User: The target is holo-[acyl-carrier-protein] synthase from Fibrobacterota: MIKGIGTDVVEIQRIEKMISNYGDLFLKKVFTEQEMAFCNRMAFPAPHFAGRWAAKEAFYKALPVSCQQHSFWKSIEIIPGEDGRKPVVRIIDEKLKEVLKGESVSSVHVSISHERSICTAVVIIE

The starting nanobody, numbered sequentially along the chain, is: EVQLVESGGGLVQPGGSLRLSCAASGFTFSRFDIAWFRQAPGKEREGVSGIISTVDITYYADSVKGRFTISSDNAKNTVYLQMNSLRPEDTAVYYCARARYSLTGGLDPSEFAYWGKGTLVTVSS

Modelled complex:
Amino acid sequence: MIKGIGTDVVEIQRIEKMISNYGDLFLKKVFTEQEMAFCNRMAFPAPHFAGRWAAKEAFYKALPVSCQQHSFWKSIEIIPGEDGRKPVVRIIDEKLKEVLKGESVSSVHVSISHERSICTAVVIIE
Amino acid sequence: EVQLVESGGGLVQPGGSLRLSCAASGFTFSRFDIAWFRQAPGKEREGVSGIISTVDITYYADSVKGRFTISSDNAKNTVYLQMNSLRPEDTAVYYCARARYSLTGGLDPSEFAYWGKGTLVTVSS
């Protein structure tokens, strides 16, 4: 049973501006070391950071309201799946895991797409 | 509905200090950028300082760096502007504003959708 759906859309230029203006001050608050390493290996890191930002926002919106106060930027990370194609959400924060279990959450799904200037993400929690 | 109410303005001598408060309501406080702007008579509204609430980053116009400090109390949904070493050119009506979107990170007035009525700060001997 689907417990929540969240979506987010972000302009890549907005993420580029944050990176340009704040660098690691911004990046280290939002992204894990693994996420930063992955994105920085890309020819154009900004779209990949923007996609993960949108995914984290979508995840927050998809959460049961009771769980939202326990979710922070680095409580999850968006990593490549086993097949290397589809991103997966890895829940890192132990408190968030605990409250999700209390809400009988069994799985979290994410899909990320972008086109030139815009990234979008969808998260489904069941 | 979104409301922003400024307070703490007044008359102060050069070199003095003043603390402005912005009480916010009608939105999720931790999800939006909040910033201070000011407008002196005959001049355009200019940005002073802001907080990117989603990532807890503060930023300042060059003219106020080292003298002004922005902070927030999330439990009270209130943003503060501590103004030290005040100068006559700091005289203005100070406005609190909430960004149209999260993650704005700048002081462009067009990025801000909701505005308080302002509080007057006068720096004069």

Model: Every structure and every effect on binding here is computed by a predictive model, not measured.

User: Round 1 is I57L/Y59F/L103F in the nanobody. I57 lies against the target's Y22, L25, F26 and K29, Y59 grazes its Y22, and L103 meets its M18, F26 and W53. What happens?

Model: Predicted affinity is far lower, and the parent sequence stays. The model cannot place the variant reliably, so there are no new contacts to read. This hydrophobic patch may be sensitive to side-chain shape, but no single mutation can be blamed.

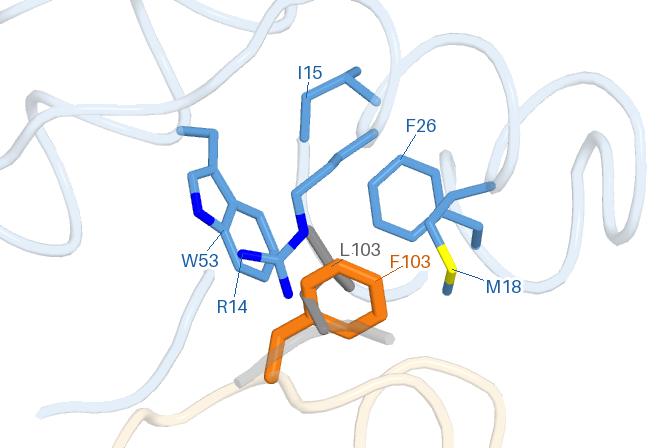
L103F near the target's M18, F26 and W53, with the old side chain gray, the new one orange and target residues blue. Only one of the repeated predictions is pictured each time, with dashes for its possible hydrogen bonds; some don't hold up in repeat predictions, and the text doesn't count them.

User: Round 2 tries T54N/I57Q/G105A. Besides I57's contacts, T54 touches the target's W73 and shares a backbone hydrogen bond with it, and G105 has one to the target's Y22.

Model: The calculation strongly disfavors the set, which is dropped, and finds no dependable binding mode. Polar amides may suit this greasy surface poorly, or alanine may disturb a backbone shape that glycine allows.

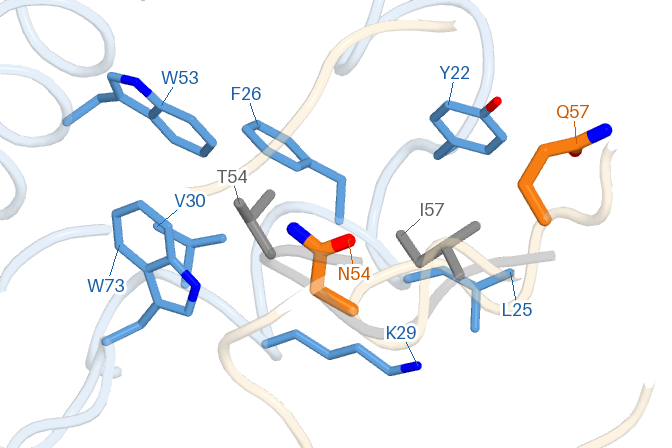
I57Q and T54N with the target's Y22, L25, F26, K29 and W73.

User: Round 3 is T28R alone. T28, in CDR1, has no lasting contact with the target.

Model: It is predicted to be neutral and is not kept. R28 reaches the target's Y60 and the binder's T54 adds a hydrogen bond to W73, but its I52 and I57 lose contact with the target's Y22 and K29, respectively. The gains and losses may cancel.

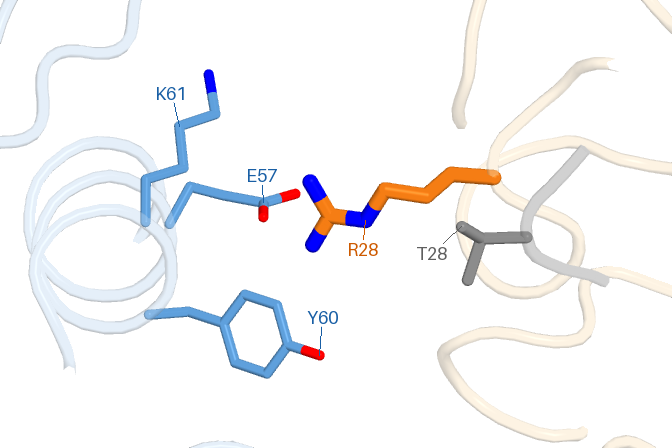
T28R with the target's E57, Y60 and K61.

User: What about R31I/S102L/G105D in round 4? R31 forms a salt bridge with the target's E57 and leans on its Y60, S102 skims its R14 and E57, and G105 has that bond to Y22.

Model: This variant is predicted to bind far more weakly, so the parent sequence stands. No trustworthy pose emerges. Isoleucine cannot make the salt bridge, which is a plausible cost, though the other mutations may contribute.

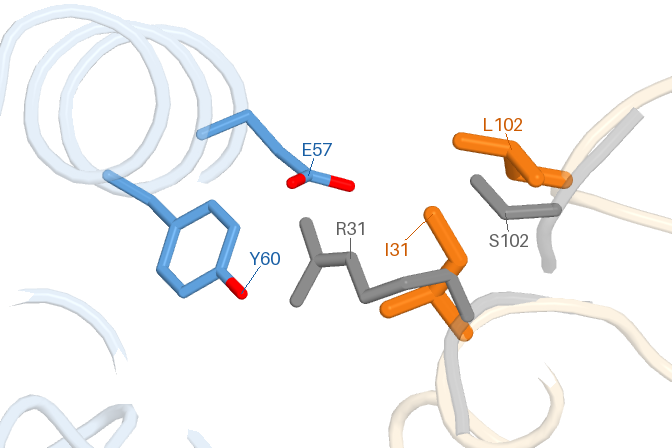
R31I and S102L, laid onto the parent's pose, with the target's E57 and Y60.

User: Round 5 brings V55W/Y59I/S102H. V55 sits against the target's F26 and W73, with a backbone hydrogen bond to its K29. Y59 and S102 make only glancing contacts.

Model: Together they are predicted to destabilize the complex severely and are discarded. The binder's placement is uncertain. Tryptophan may be too large for valine's space, but it is not tested alone.

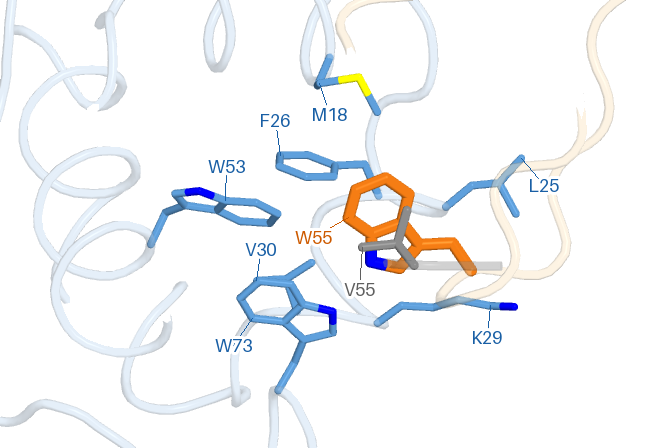
V55W among the target's F26, K29, W53 and W73.

User: Round 6 changes only that valine, with V55Y.

Model: The mutation is predicted to be highly deleterious and is left behind. Again there is no credible pose, but now one substitution is responsible. The likely inference, which also fits V55W, is that a large ring has no room beside the target's F26 and W73.

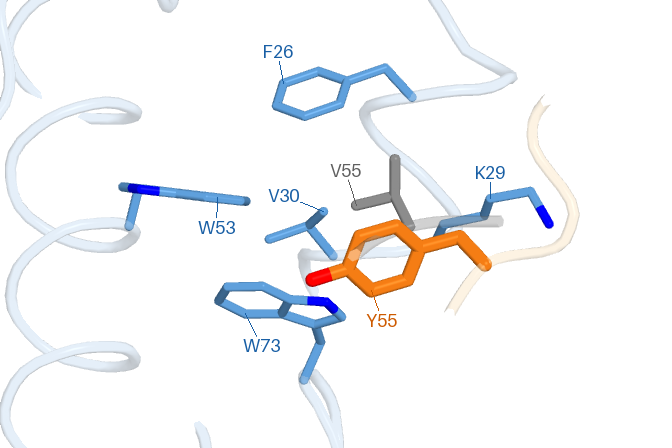
V55Y, laid onto the parent's pose, with the target's F26, K29 and W73.

User: Round 7 is R31K/Y101Q/L103T. R31 pairs with the target's E57, Y101 brushes its R14, and L103 rests on its M18, F26 and W53.

Model: Predicted affinity falls sharply, with no convincing docked structure, and the parent sequence is unchanged. Lysine keeps the charge but not arginine's reach or flat hydrogen-bonding group, and threonine offers less hydrophobic surface than leucine. Either could matter, as could Y101Q.

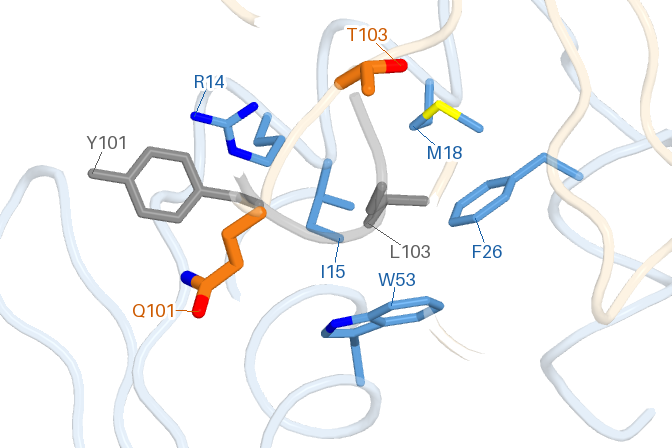
Y101Q and L103T, laid onto the parent's pose, with the target's R14, M18, F26 and W53.

User: Round 8 combines S30R/T54V/Y101R. S30 has no stable contact, T54 lies against the target's W73 with its backbone bond, and Y101 is at the edge of the target's R14.

Model: This one is predicted to bind more tightly and becomes the parent sequence. The pose shifts. V54 nestles against the target's F26, W53 and W73, R30 lightly touches its F72 and W73, and R101 sits near its R14, a like charge. The binder's T28 gains contacts with Y60 and F72, and R31 bonds to the backbone of the target's K56. Meanwhile the binder's I52, V55 and I57 each give up a contact.

Replacing threonine's hydroxyl with a methyl plausibly suits the aromatic cluster, although no variant isolates it. The contacts suggest no benefit from R101.

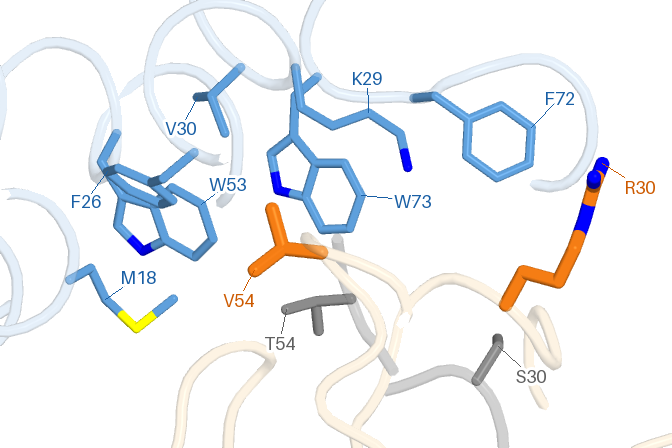
T54V and S30R with the target's F26, W53, F72 and W73.

User: Round 9 is T28R/I52K/S110A. T28 now hydrogen-bonds to the target's Y60 and touches its Q69 and F72. I52 only grazes the target's M18 and Y22, and S110 has no regular partner.

Model: The calculation favors the trio, and all are carried forward. R28 has a backbone hydrogen bond to the target's Y60 and lies along its Q69 and F72, K52 rests against its Y22, and A110 stays clear. The binder's R31 gains the target's F72 and S53 gains a backbone bond to its K29, while E111's salt bridge to the target's R14 is among the losses.

Long, basic side chains can lie well against aromatic rings. T28R was neutral earlier, so either the shifted pose makes it useful or its companions supply the gain.

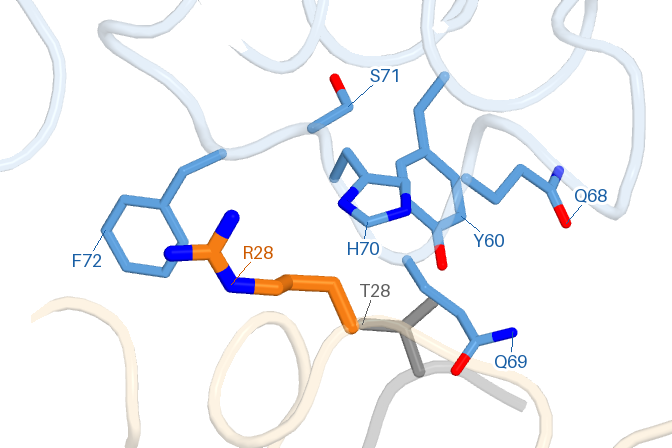
T28R with the target's Y60, Q69, S71 and F72.

User: Round 10 tests R31W. Besides its salt bridge to the target's E57, R31 bonds to the K56 backbone and touches Y60, F72 and W73 there.

Model: Predicted affinity is lower, so arginine stays. W31 touches the target's E57 and the same aromatics, but the salt bridge and hydrogen bond are gone. A few contacts gained elsewhere do not compensate, which suggests that this position needs polar interactions as well as bulk.

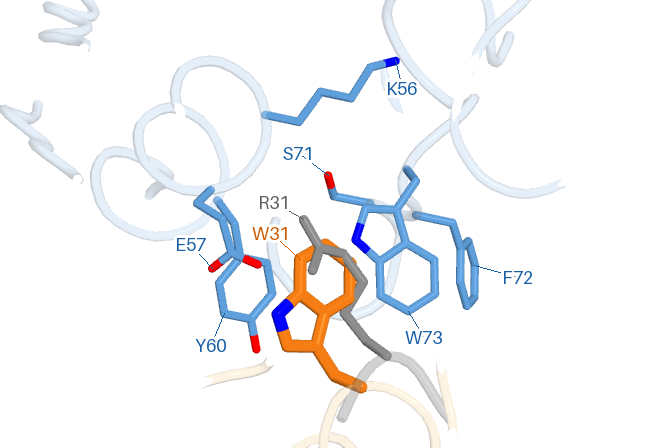
R31W with the target's K56, E57, Y60, F72 and W73.

User: Round 11 is R28A/V54I/G105S. R28 contacts the target's Y60, Q69 and F72, V54 meets its F26, W53 and W73, and G105 now has no consistent contact.

Model: The combination is predicted to be deleterious and is not adopted. A28 still touches the target's Q69 and F72 but loses the bond to Y60. I54 adds the target's V30 to valine's contacts, and S105 just reaches its R14. Shortening residue 28 or crowding residue 54 could explain the result.

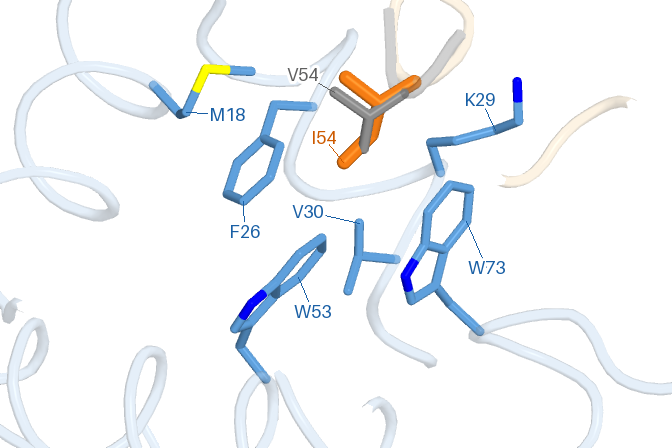
V54I with the target's F26, V30, W53 and W73.

User: And S102H by itself in round 12? In this pose S102 lies against the target's W53 and hydrogen-bonds to its E57.

Model: It is predicted to destabilize the complex markedly, and serine is retained. H102 keeps both interactions, and the binder's K52 and E111 gain contacts. However, its R28 loses the bond to the target's Y60, and R31 the bond to the K56 backbone. The larger ring may nudge CDR1 out of place, though the contacts only partly explain so large a drop.

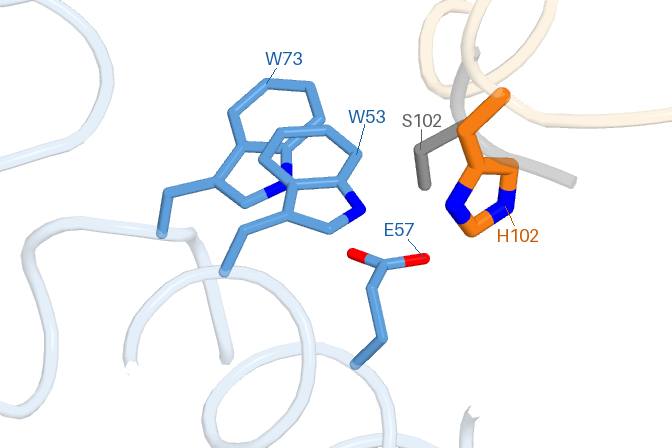
S102H with the target's W53, E57 and W73.

User: Round 13 is T104D. T104, in CDR3, makes no persistent contact.

Model: The mutation is predicted to be beneficial and joins the parent sequence. D104 forms a salt bridge with the target's R14, which had lost its pairing with the binder's E111. Restoring an acidic partner probably outweighs the loss of R31's contact with the target's F72 and S53's bond to its K29.

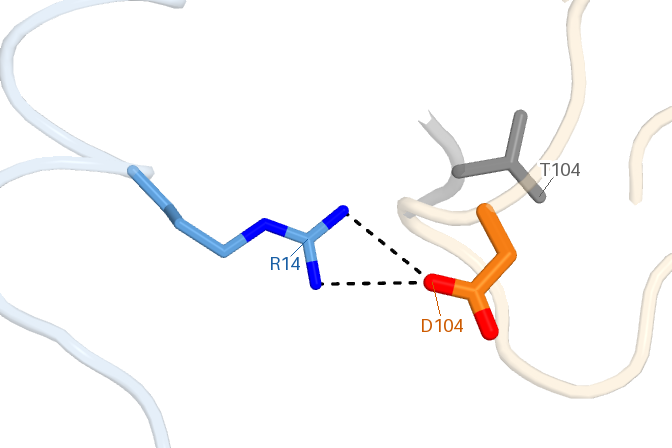
T104D with the target's R14.

User: Round 14 tries R28F/V55I/D56N. R28 contacts the target's Y60, Q69, S71 and F72, V55 now lies on its Y22, L25 and F26, and D56 forms a salt bridge with its K29.

Model: The variant is predicted to bind more weakly and is set aside. F28 keeps arginine's contacts and adds the target's Q68, and I55 adds its M18, but N56 only grazes K29. Losing that charge pair is a plausible cause, though it is not isolated. Touching more residues is no guarantee of higher predicted affinity.

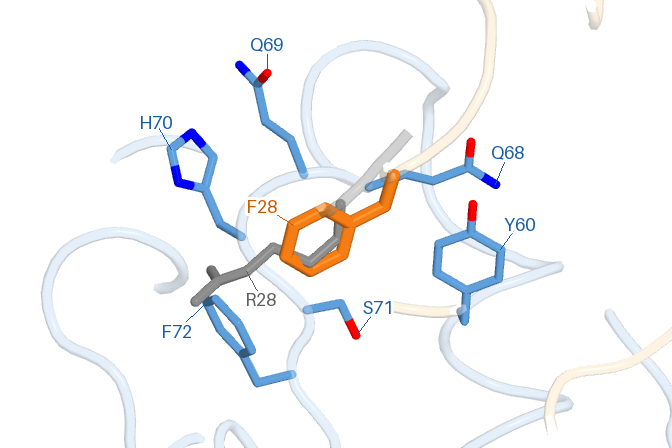
R28F with the target's Y60, Q68, Q69, S71 and F72.

User: Round 15 is R28A/S102G/L103V. R28 has those same contacts and S102 meets the target's W53 and E57. L103 touches the target's R14, M18 and W53, with a backbone hydrogen bond to R14.

Model: These are disfavored by the calculation, so the parent sequence holds. A28 keeps the bond to the target's Y60 but loses its S71, and G102 cannot make serine's bond to E57. V103 retains the target's M18 and W53 but lets go of its R14, and the binder's D104 loses its salt bridge too. The smaller side chains probably loosen CDR3's hold, though the blame cannot be divided.

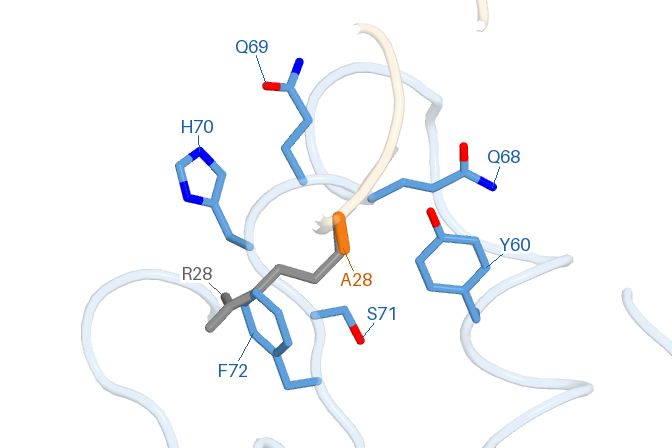
R28A with the target's Y60, Q69, S71 and F72.

User: Which design is best overall, and what does this target want?

Model: The best is the round 13 design, carrying T28R/S30R/I52K/T54V/Y101R/T104D/S110A. Its interface is modelled with confidence, and its predicted affinity is far higher than at the start.

Its sequence is: EVQLVESGGGLVQPGGSLRLSCAASGFRFRRFDIAWFRQAPGKEREGVSGIKSVVDITYYADSVKGRFTISSDNAKNTVYLQMNSLRPEDTAVYYCARARRSLDGGLDPAEFAYWGKGTLVTVSS

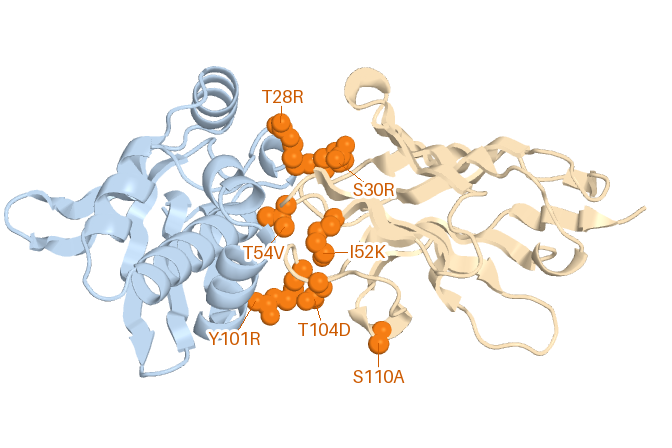
The whole final complex, with the target pale blue, the binder pale orange and side chains that differ from the start as orange spheres.

The predictions favor aliphatic side chains of modest size, the binder's V54, V55 and L103, against the target's hydrophobic surface of M18, Y22, L25, F26, W53 and W73. The binder's K52 and I57 cover Y22, while its R28 and F32 meet the target's Y60, with R28 extending along Q69, S71 and F72.

Around that core they favor matched charges: the binder's R31 with the target's E57, D104 with the target's R14, and D56 with the target's K29. The binder's small S102 also hydrogen-bonds to E57.

The clearest things to avoid, each disfavored alone, are tyrosine at binder position 55, histidine at 102 and tryptophan at 31. Neutralizing D56, shortening R28 or replacing L103 also looks unfavorable in the predictions, though that evidence comes only from combined mutations.